User: Which surface does this nanobody cover on its target, a flagellar motor switch protein FliN-like C-terminal domain-containing protein from Bacteroidota?

Target: MSGSGGGEYVPPQRAKFDCETSQIITILSSIDLVVLKKLSVENILEIEIGKNEALIVLNADGEIIGSIVHPSTADIIECIKIGNHYEAEIIEINYPACKVKIKRS

Starting nanobody: EVQLVESGGGLVQPGGSLRLSCAASGFDFDLRYMSWVRQAPGKGLEWVATINPFTLATDYVDSVKGRFTISRDNAKKSLYLQMNSLRAEDTAVYYCARTSRLGNTVLYRGQGTLVTVSS

A model of the two together, with the target as the first chain:
């Protein structure tokens, strides 16, 4: 909103998620700390749809490391359902926290 | 408990057909990539085919393209493999598997069903 004439509130607009190009950096939720201890920065994790329209993150052995809670979660789910695939790269581990970059794979 | 139960294997002559079935339970079948993998006598595990749970898009190992068709019924939690124009080299134990998207990591598999292609 232009500031000099202001009087109207304009609600914040959420950035549109593009299935092919959008990337997200987030900290994993509901982390399984035993599984996390097996992992390192630069490890690539799989993203799948879990129960109740959640996004779950799995290591190569199919163990769930955690979940994704993010404003774009619903958009990612819709993108997966039409044929896109996503991976989570571990970019930082500050135990017990794990930060990932989510991108189309 | 995850269960994958294959059926439909048997003895068939070259050029014949078989249809394999797999009943799945204990996991979110309708959200998961499913594959058929096989193990020929004395050999390692070979990926055969994979099917996308959402779009139903399929992919196959080159040796079976045009002869085998993977399909699924998410409502019945069932996976199928239609095998036509069978050859002796298709002789193997066939496994229904929950796999990674590309089929290169087998997360769960059943006990398998034996397919023997012999004159």
């Amino acid at each position: 909103m232009s500031g000099s004439g202001g009087g109207e509130y304009v609600p914040p607009q959420r950035a549109k998620f593009d299935c092919e190009t959008s990337q997200i950096i987030t900290i994993l939720s509901s982390i399984d700390l035993v599984v996390l201890k097996k992992l390192s920065v630069e490890n690539i994790l799989e993203i799948e749809i879990g129960k109740n329209e959640a996004l779950i993150v799995l290591n190569a052995d199919g163990e769930i490391i955690g979940s994704i809670v993010h404003p774009s979660t619903a958009d990612i789910i819709e993108c997966i359902k039409i044929g896109n695939h996503y991976e989570a790269e571990i970019i930082e581990i500050n135990y017990p926290a794990c930060k990932v970059k989510i991108k189309r794979s | 408990e995850v269960q994958l139960v294959e059926s439909g294997g048997g003895l068939v002559q070259p050029g014949g057909s078989l249809r394999l079935s797999c009943a799945a339970s204990g996991f979110d079948f309708d959200l998961r990539y499913m594959s058929w993998v096989r193990q020929a006598p004395g050999k390692g595990l070979e990926w055969v085919a994979t099917i996308n749970p959402f779009t139903l898009a399929t992919d196959y190992v080159d040796s079976v393209k045009g002869r085998f068709t993977i399909s699924r019924d998410n409502a019945k939690k069932s996976l199928y493999l239609q095998m036509n124009s069978l050859r002796a080299e298709d002789t193997a134990v066939y496994y229904c598997a929950r796999t990674s998207r590309l089929g290169n990591t087998v997360l769960y598999r059943g006990q398998g069903t034996l397919v023997t292609v012999s004159s």

Model: It covers strand residues Glu48, Ile49 and Lys51, the helical stretch from Ile80 to Ile82, and loop residues Gly62 and His85. The binder's Arg32 and Arg98 both form salt bridges with target Glu48. All structures and binding changes here are computed predictions rather than measurements. Each round tests one or more swaps on the working design, the best so far.

User: Does the R101S variant lose affinity?

Model: Yes, predicted affinity falls sharply. Arg101 in the binder's CDR3 rests against target His85, which serine may be too short to reach. The variant has no reliable docked position, so the starting sequence stays.

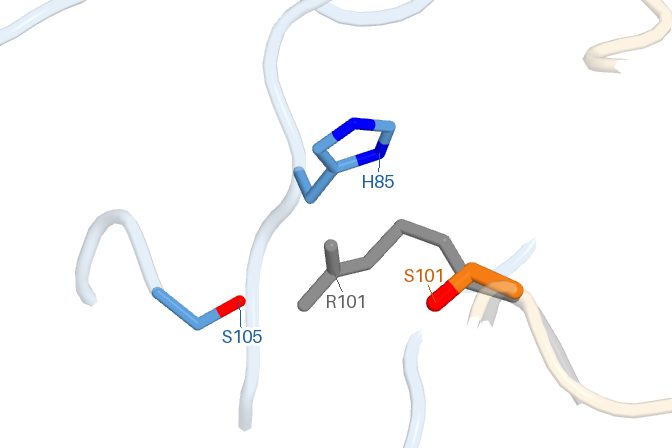
R101S overlaid on the earlier pose, with the old side chain gray, the new one orange, and target His85 and Ser105 blue. Dashes in these pictures mark polar contacts in a single prediction; the text counts only contacts that most of the models share.

User: Is D28P/T55H favourable for binding?

Model: No, it is predicted to be highly unfavourable and is dropped. Beforehand, CDR1's Asp28 touches target Lys51 and CDR2's Thr55 touches target Ile82. Afterwards the binder's placement is uncertain, and neither swap can be blamed alone.

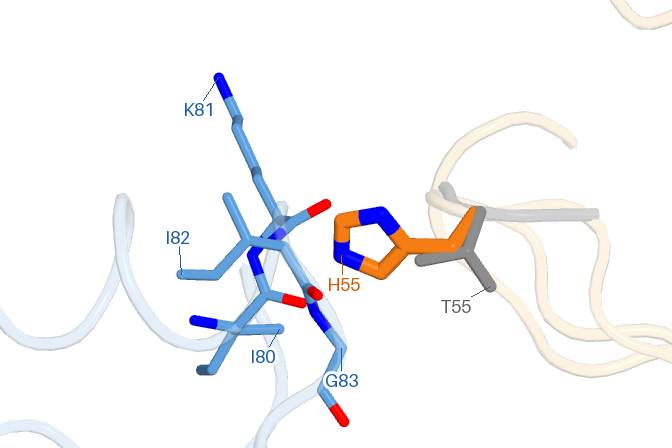
T55H overlaid on the earlier pose, beside target Ile80 to Gly83.

User: Which direction does binding move with L31A?

Model: Steeply downward in the prediction, so leucine stays. CDR1's Leu31 lies against target Ile49. Alanine probably gives up that hydrophobic contact, though no dependable complex emerges to show it.

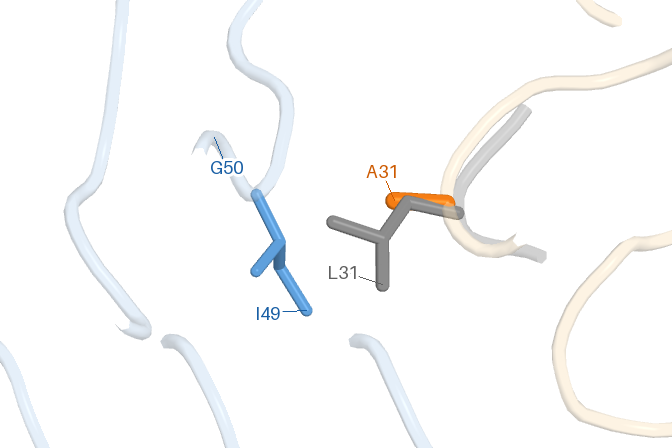
L31A beside target Ile49 and Gly50.

User: Does F54Y cost affinity?

Model: No, it gains predicted affinity and becomes the working design. CDR2's Phe54 contacts target Ile49, Ile80 and Lys81. Tyrosine keeps both isoleucines, loses Lys81 and hydrogen-bonds to the Ile49 backbone. That bond may help, as may new packing of binder Leu31 against target Gly50, and of binder Arg32 and Tyr33 against target Glu48.

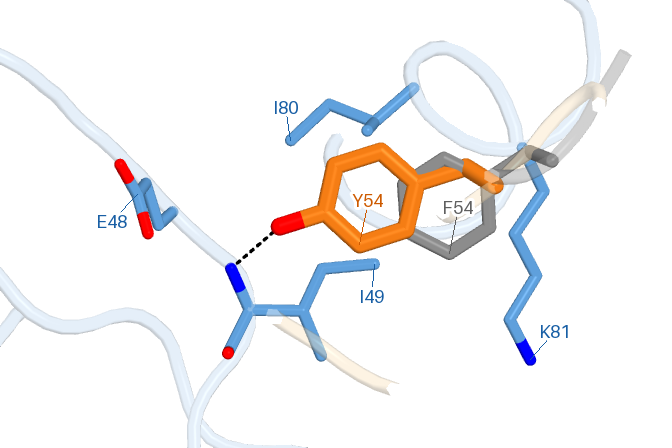
F54Y among target Glu48, Ile49, Ile80 and Lys81.

User: Is R101H a favourable change?

Model: No, predicted binding is far weaker, with no trustworthy pose, so arginine remains. Neither histidine nor serine replaces it, suggesting that its length or charge matters near target His85.

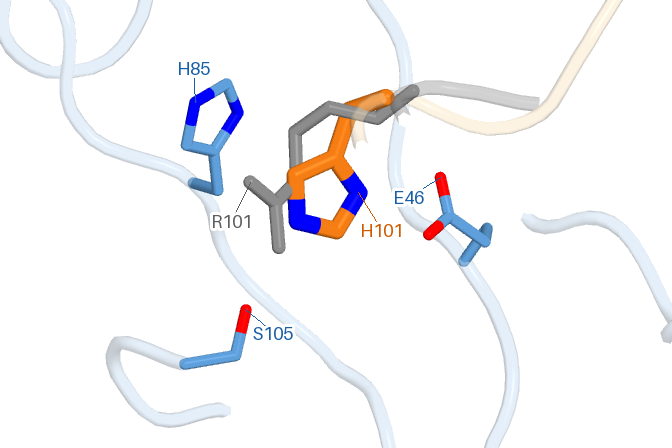
R101H near target Glu46 and His85.

User: Where does binding go with Y54W/L107K?

Model: Far downward, as modelled, and the pair is discarded. Binder Tyr54 loses the hydroxyl available to target Ile49, while CDR3's Leu107, which touches target Asp61 and Gly62, becomes charged. The variant cannot be placed reliably, and either swap could be responsible.

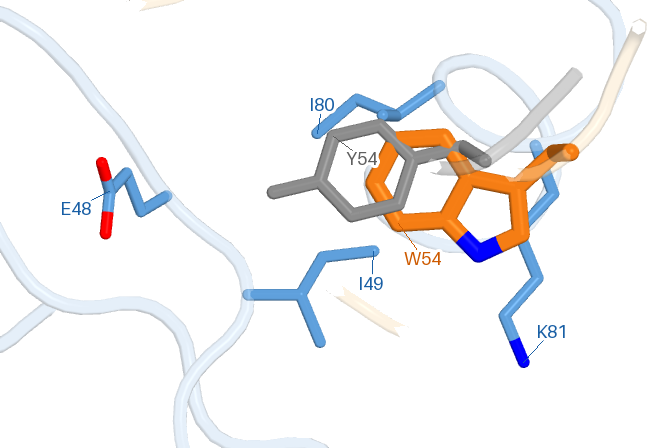
Y54W among target Glu48, Ile49, Ile80 and Lys81.

User: Does the Y33E/Y54F variant lose affinity?

Model: No, computed affinity rises, and this becomes the working design. In CDR1, Tyr33's packing against target Glu48 gives way to Glu33, which only grazes target His85. The restored Phe54 trades the backbone bond for contact with target Lys81. Binder Ser100 and the Arg101 backbone gain hydrogen bonds to target Glu46, binder Thr55 regains target Ile82, and binder Leu31 leaves target Gly50.

Only Y33E now differs from the start, so it accounts for the net gain, perhaps indirectly by letting CDR3 settle against the strand.

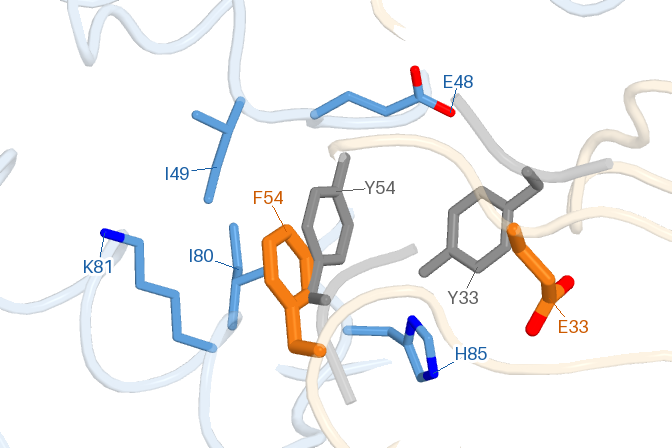
Y33E/Y54F with target Glu48, Ile49, Ile80, Lys81 and His85.

User: Does R32M favour binding?

Model: No, the prediction is strongly unfavourable, so Arg32 stays. This CDR1 arginine pairs with target Glu48 and hydrogen-bonds to the target's Ile49 backbone. Methionine has neither the charge nor a side-chain donor, and merely brushes both.

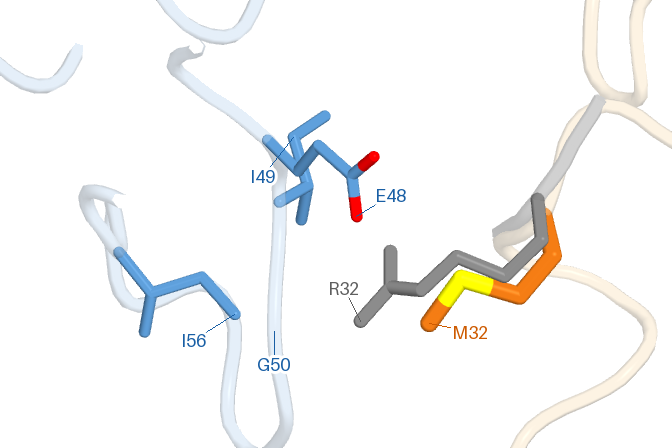
R32M beside target Glu48 and Ile49.

User: Which way does D28R move binding?

Model: Sharply downward by prediction, so aspartate is kept. Binder Asp28 touches target Lys51, whereas arginine finds no lasting partner, possibly because like charges repel. Binder Leu102 also loses target Asn59.

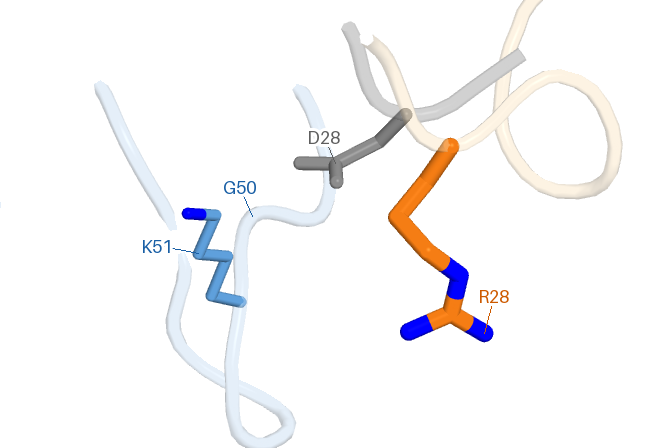
D28R near target Gly50 and Lys51.

User: Is affinity lost with T55M/L102I?

Model: Yes, modelled affinity drops, and neither swap is kept. Binder Met55 still meets target Ile82, and Ile102 in CDR3, like leucine, covers target Ile44, Leu45, Glu46, Asn59 and Ala60. Binder Ser100 shifts its hydrogen bond from target Glu46 to the Ala60 backbone. These contacts do not clearly explain the loss.

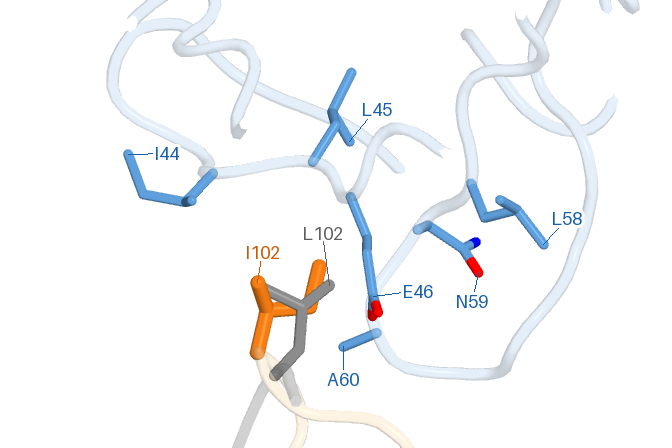
L102I with target Ile44 to Glu46 and Leu58 to Ala60.

User: Is R98I favourable?

Model: No, it is expected to bind far less well and is rejected. Isoleucine cannot reproduce the salt bridge from CDR3's Arg98 to target Glu48, a plausible reason why no convincing pose appears.

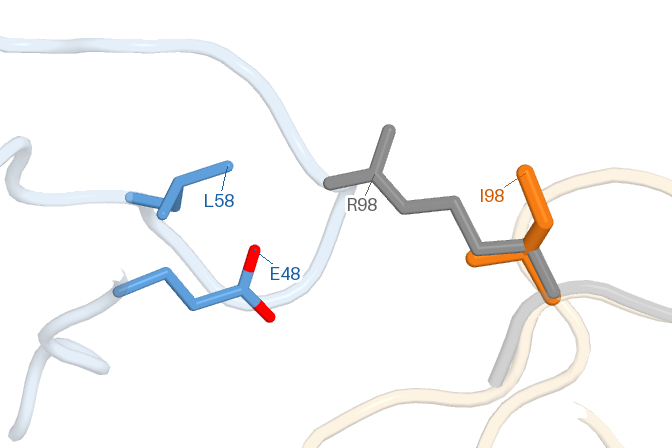
R98I overlaid on the earlier pose, near target Glu48 and Leu58.

User: In which direction does D28E/S100E take binding?

Model: Far downward in the model, leaving the placement unresolved and the working design unchanged. Beforehand, binder Asp28 touches target Lys51 and binder Ser100 bonds to target Glu46. A glutamate facing Glu46 might be repelled, but the two swaps' effects cannot be separated.

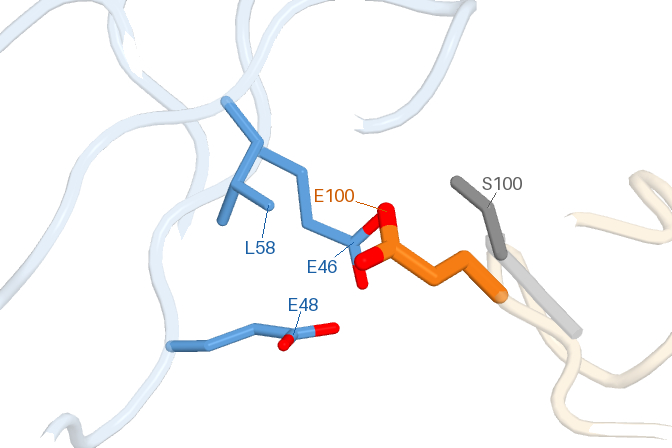
S100E overlaid on the earlier pose, near target Glu46, Glu48 and Leu58.

User: Does T55L lose affinity?

Model: Yes, predicted affinity declines, so the binder keeps Thr55. Both side chains touch target Ile82, leaving the decline unexplained by contacts. The earlier methionine variant is also consistent with a preference for something small.

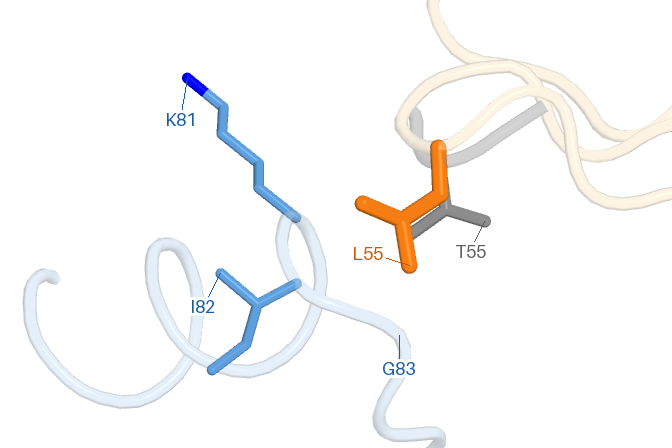
T55L beside target Lys81, Ile82 and Gly83.

User: Is L31N a helpful swap?

Model: No, it is computed to be unfavourable and is set aside. Asparagine still touches target Ile49, but binder Asp28 loses target Lys51, and binder Arg101 loses its backbone bond to target Glu46. Together with alanine, this suggests the position needs hydrophobic bulk.

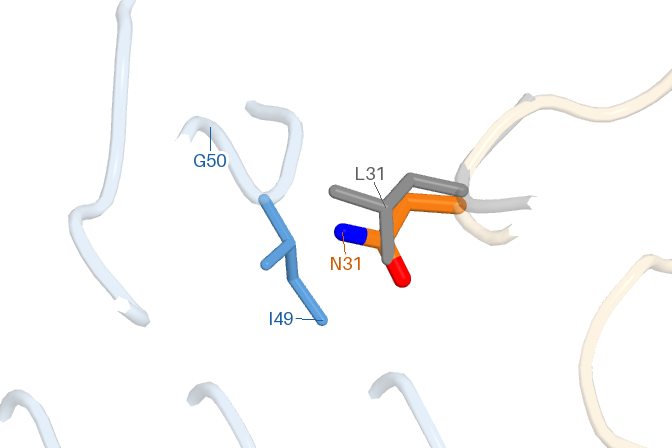
L31N beside target Ile49 and Gly50.

User: Which way does binding go with L102V?

Model: Predicted binding stays about flat, and the binder retains Leu102. Valine holds target Ile44, Glu46 and Ala60 while releasing Leu45 and Asn59, so those last contacts seem dispensable.

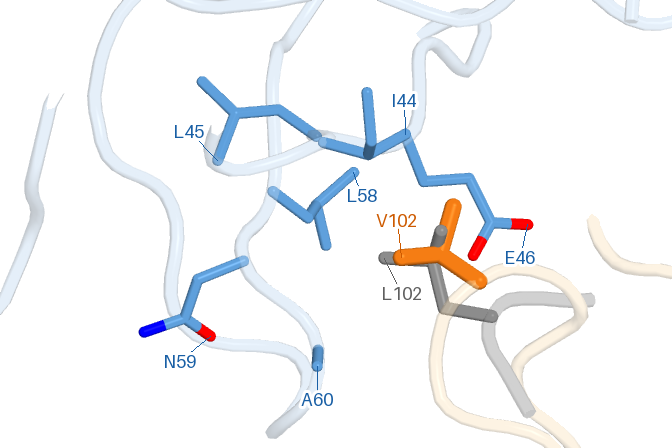
L102V with target Ile44 to Glu46 and Leu58 to Ala60.

User: Does the F54L variant give up affinity?

Model: Yes, a large loss is predicted, with no well-defined complex, so Phe54 stays. Leucine is hydrophobic too, but the target's Ile49, Ile80 and Lys81 may need the broad ring that phenylalanine and tyrosine share.

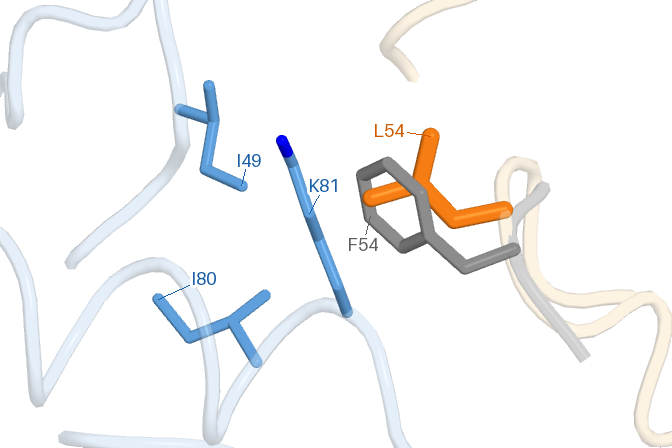
F54L among target Ile49, Ile80 and Lys81.

User: Is N52T favourable for binding?

Model: No, modelled binding weakens, and asparagine remains. CDR2's Asn52 only skims target His85, and threonine makes no consistent contact. So small a difference hardly explains the result.

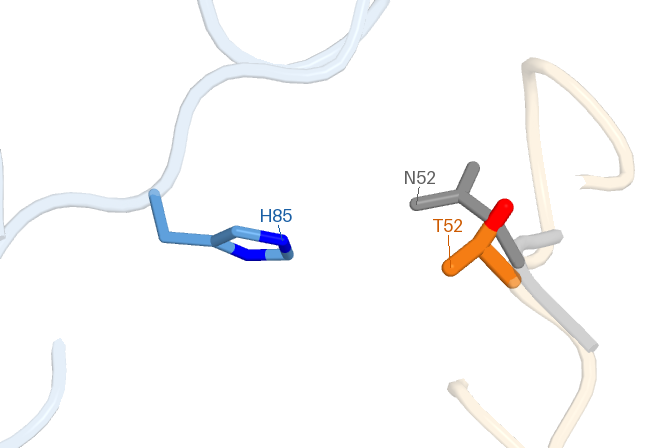
N52T near target His85.

User: Where does S100M move binding?

Model: Upward in the prediction, and it joins the working design. Binder Ser100's hydrogen bond to target Glu46 is replaced by methionine packing across target Glu46, Leu58, Ala60 and Gly62. The backbone of binder Leu102 also gains a bond to Glu46. The longer nonpolar chain probably buries more surface while the binder's backbone satisfies that glutamate.

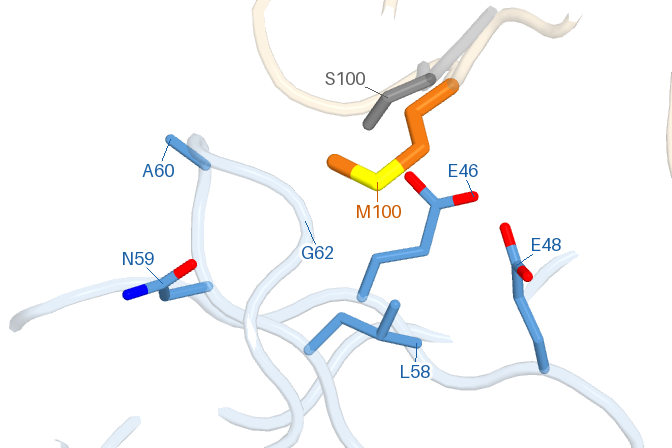
S100M among target Glu46, Leu58, Ala60 and Gly62.

User: Does R98H reduce affinity?

Model: Yes, expected affinity falls, so Arg98 stays. Its salt bridge with target Glu48 dwindles to a faint touch, and binder Met100 loses target Leu58 and Ala60. Added contacts from binder Arg32 to target Glu48, and from binder Arg101 to target Glu46 and His85, apparently do not compensate.

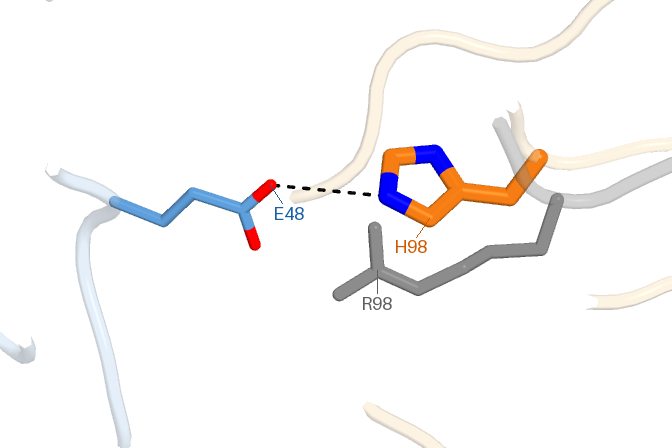
R98H beside target Glu48.

User: Which design is best overall?

Model: The one carrying Y33E/S100M, which is predicted to bind far better than the start and has a confidently modelled interface.

Final nanobody: EVQLVESGGGLVQPGGSLRLSCAASGFDFDLREMSWVRQAPGKGLEWVATINPFTLATDYVDSVKGRFTISRDNAKKSLYLQMNSLRAEDTAVYYCARTMRLGNTVLYRGQGTLVTVSS

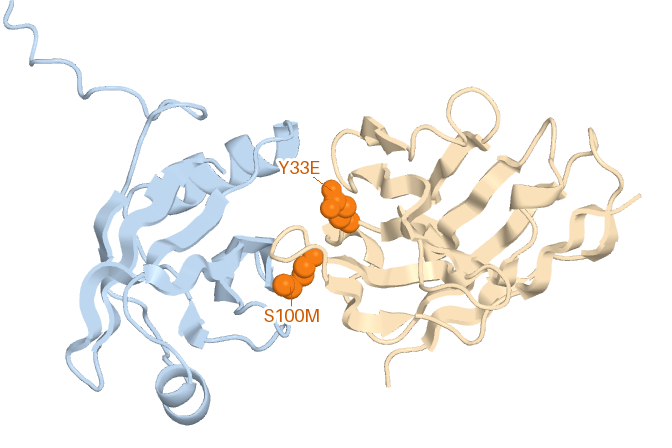
The final complex, with the target pale blue, the binder pale orange, and the Y33E/S100M side chains as orange spheres.

User: What does this target want from a binder?

Model: The predictions favour arginines at binder positions 32 and 98 to pair with target Glu48. Nearby, they favour hydrophobic Leu31 against target Ile49, and a phenylalanine or tyrosine ring at 54 spanning Ile49 and the target helix. Binder Asp28 suits target Lys51, and compact Thr55 suits target Ile82. Glutamate is preferred to tyrosine at 33, and asparagine to threonine at 52, despite little direct contact.

In CDR3, they favour Met100 over target Leu58 and Ala60, Arg101 against target His85, and leucine or valine at 102. In the final model, the backbones of binder residues 101 and 102 bond to target Glu46, binder Thr105 bonds to the target's Ala60 backbone, and binder Leu107 rests on target Gly62.

The predictions argue against replacing the binder's arginines at 32, 98 or 101, putting positive charge at 28, making 31 small or polar, removing the ring at 54, or enlarging 55.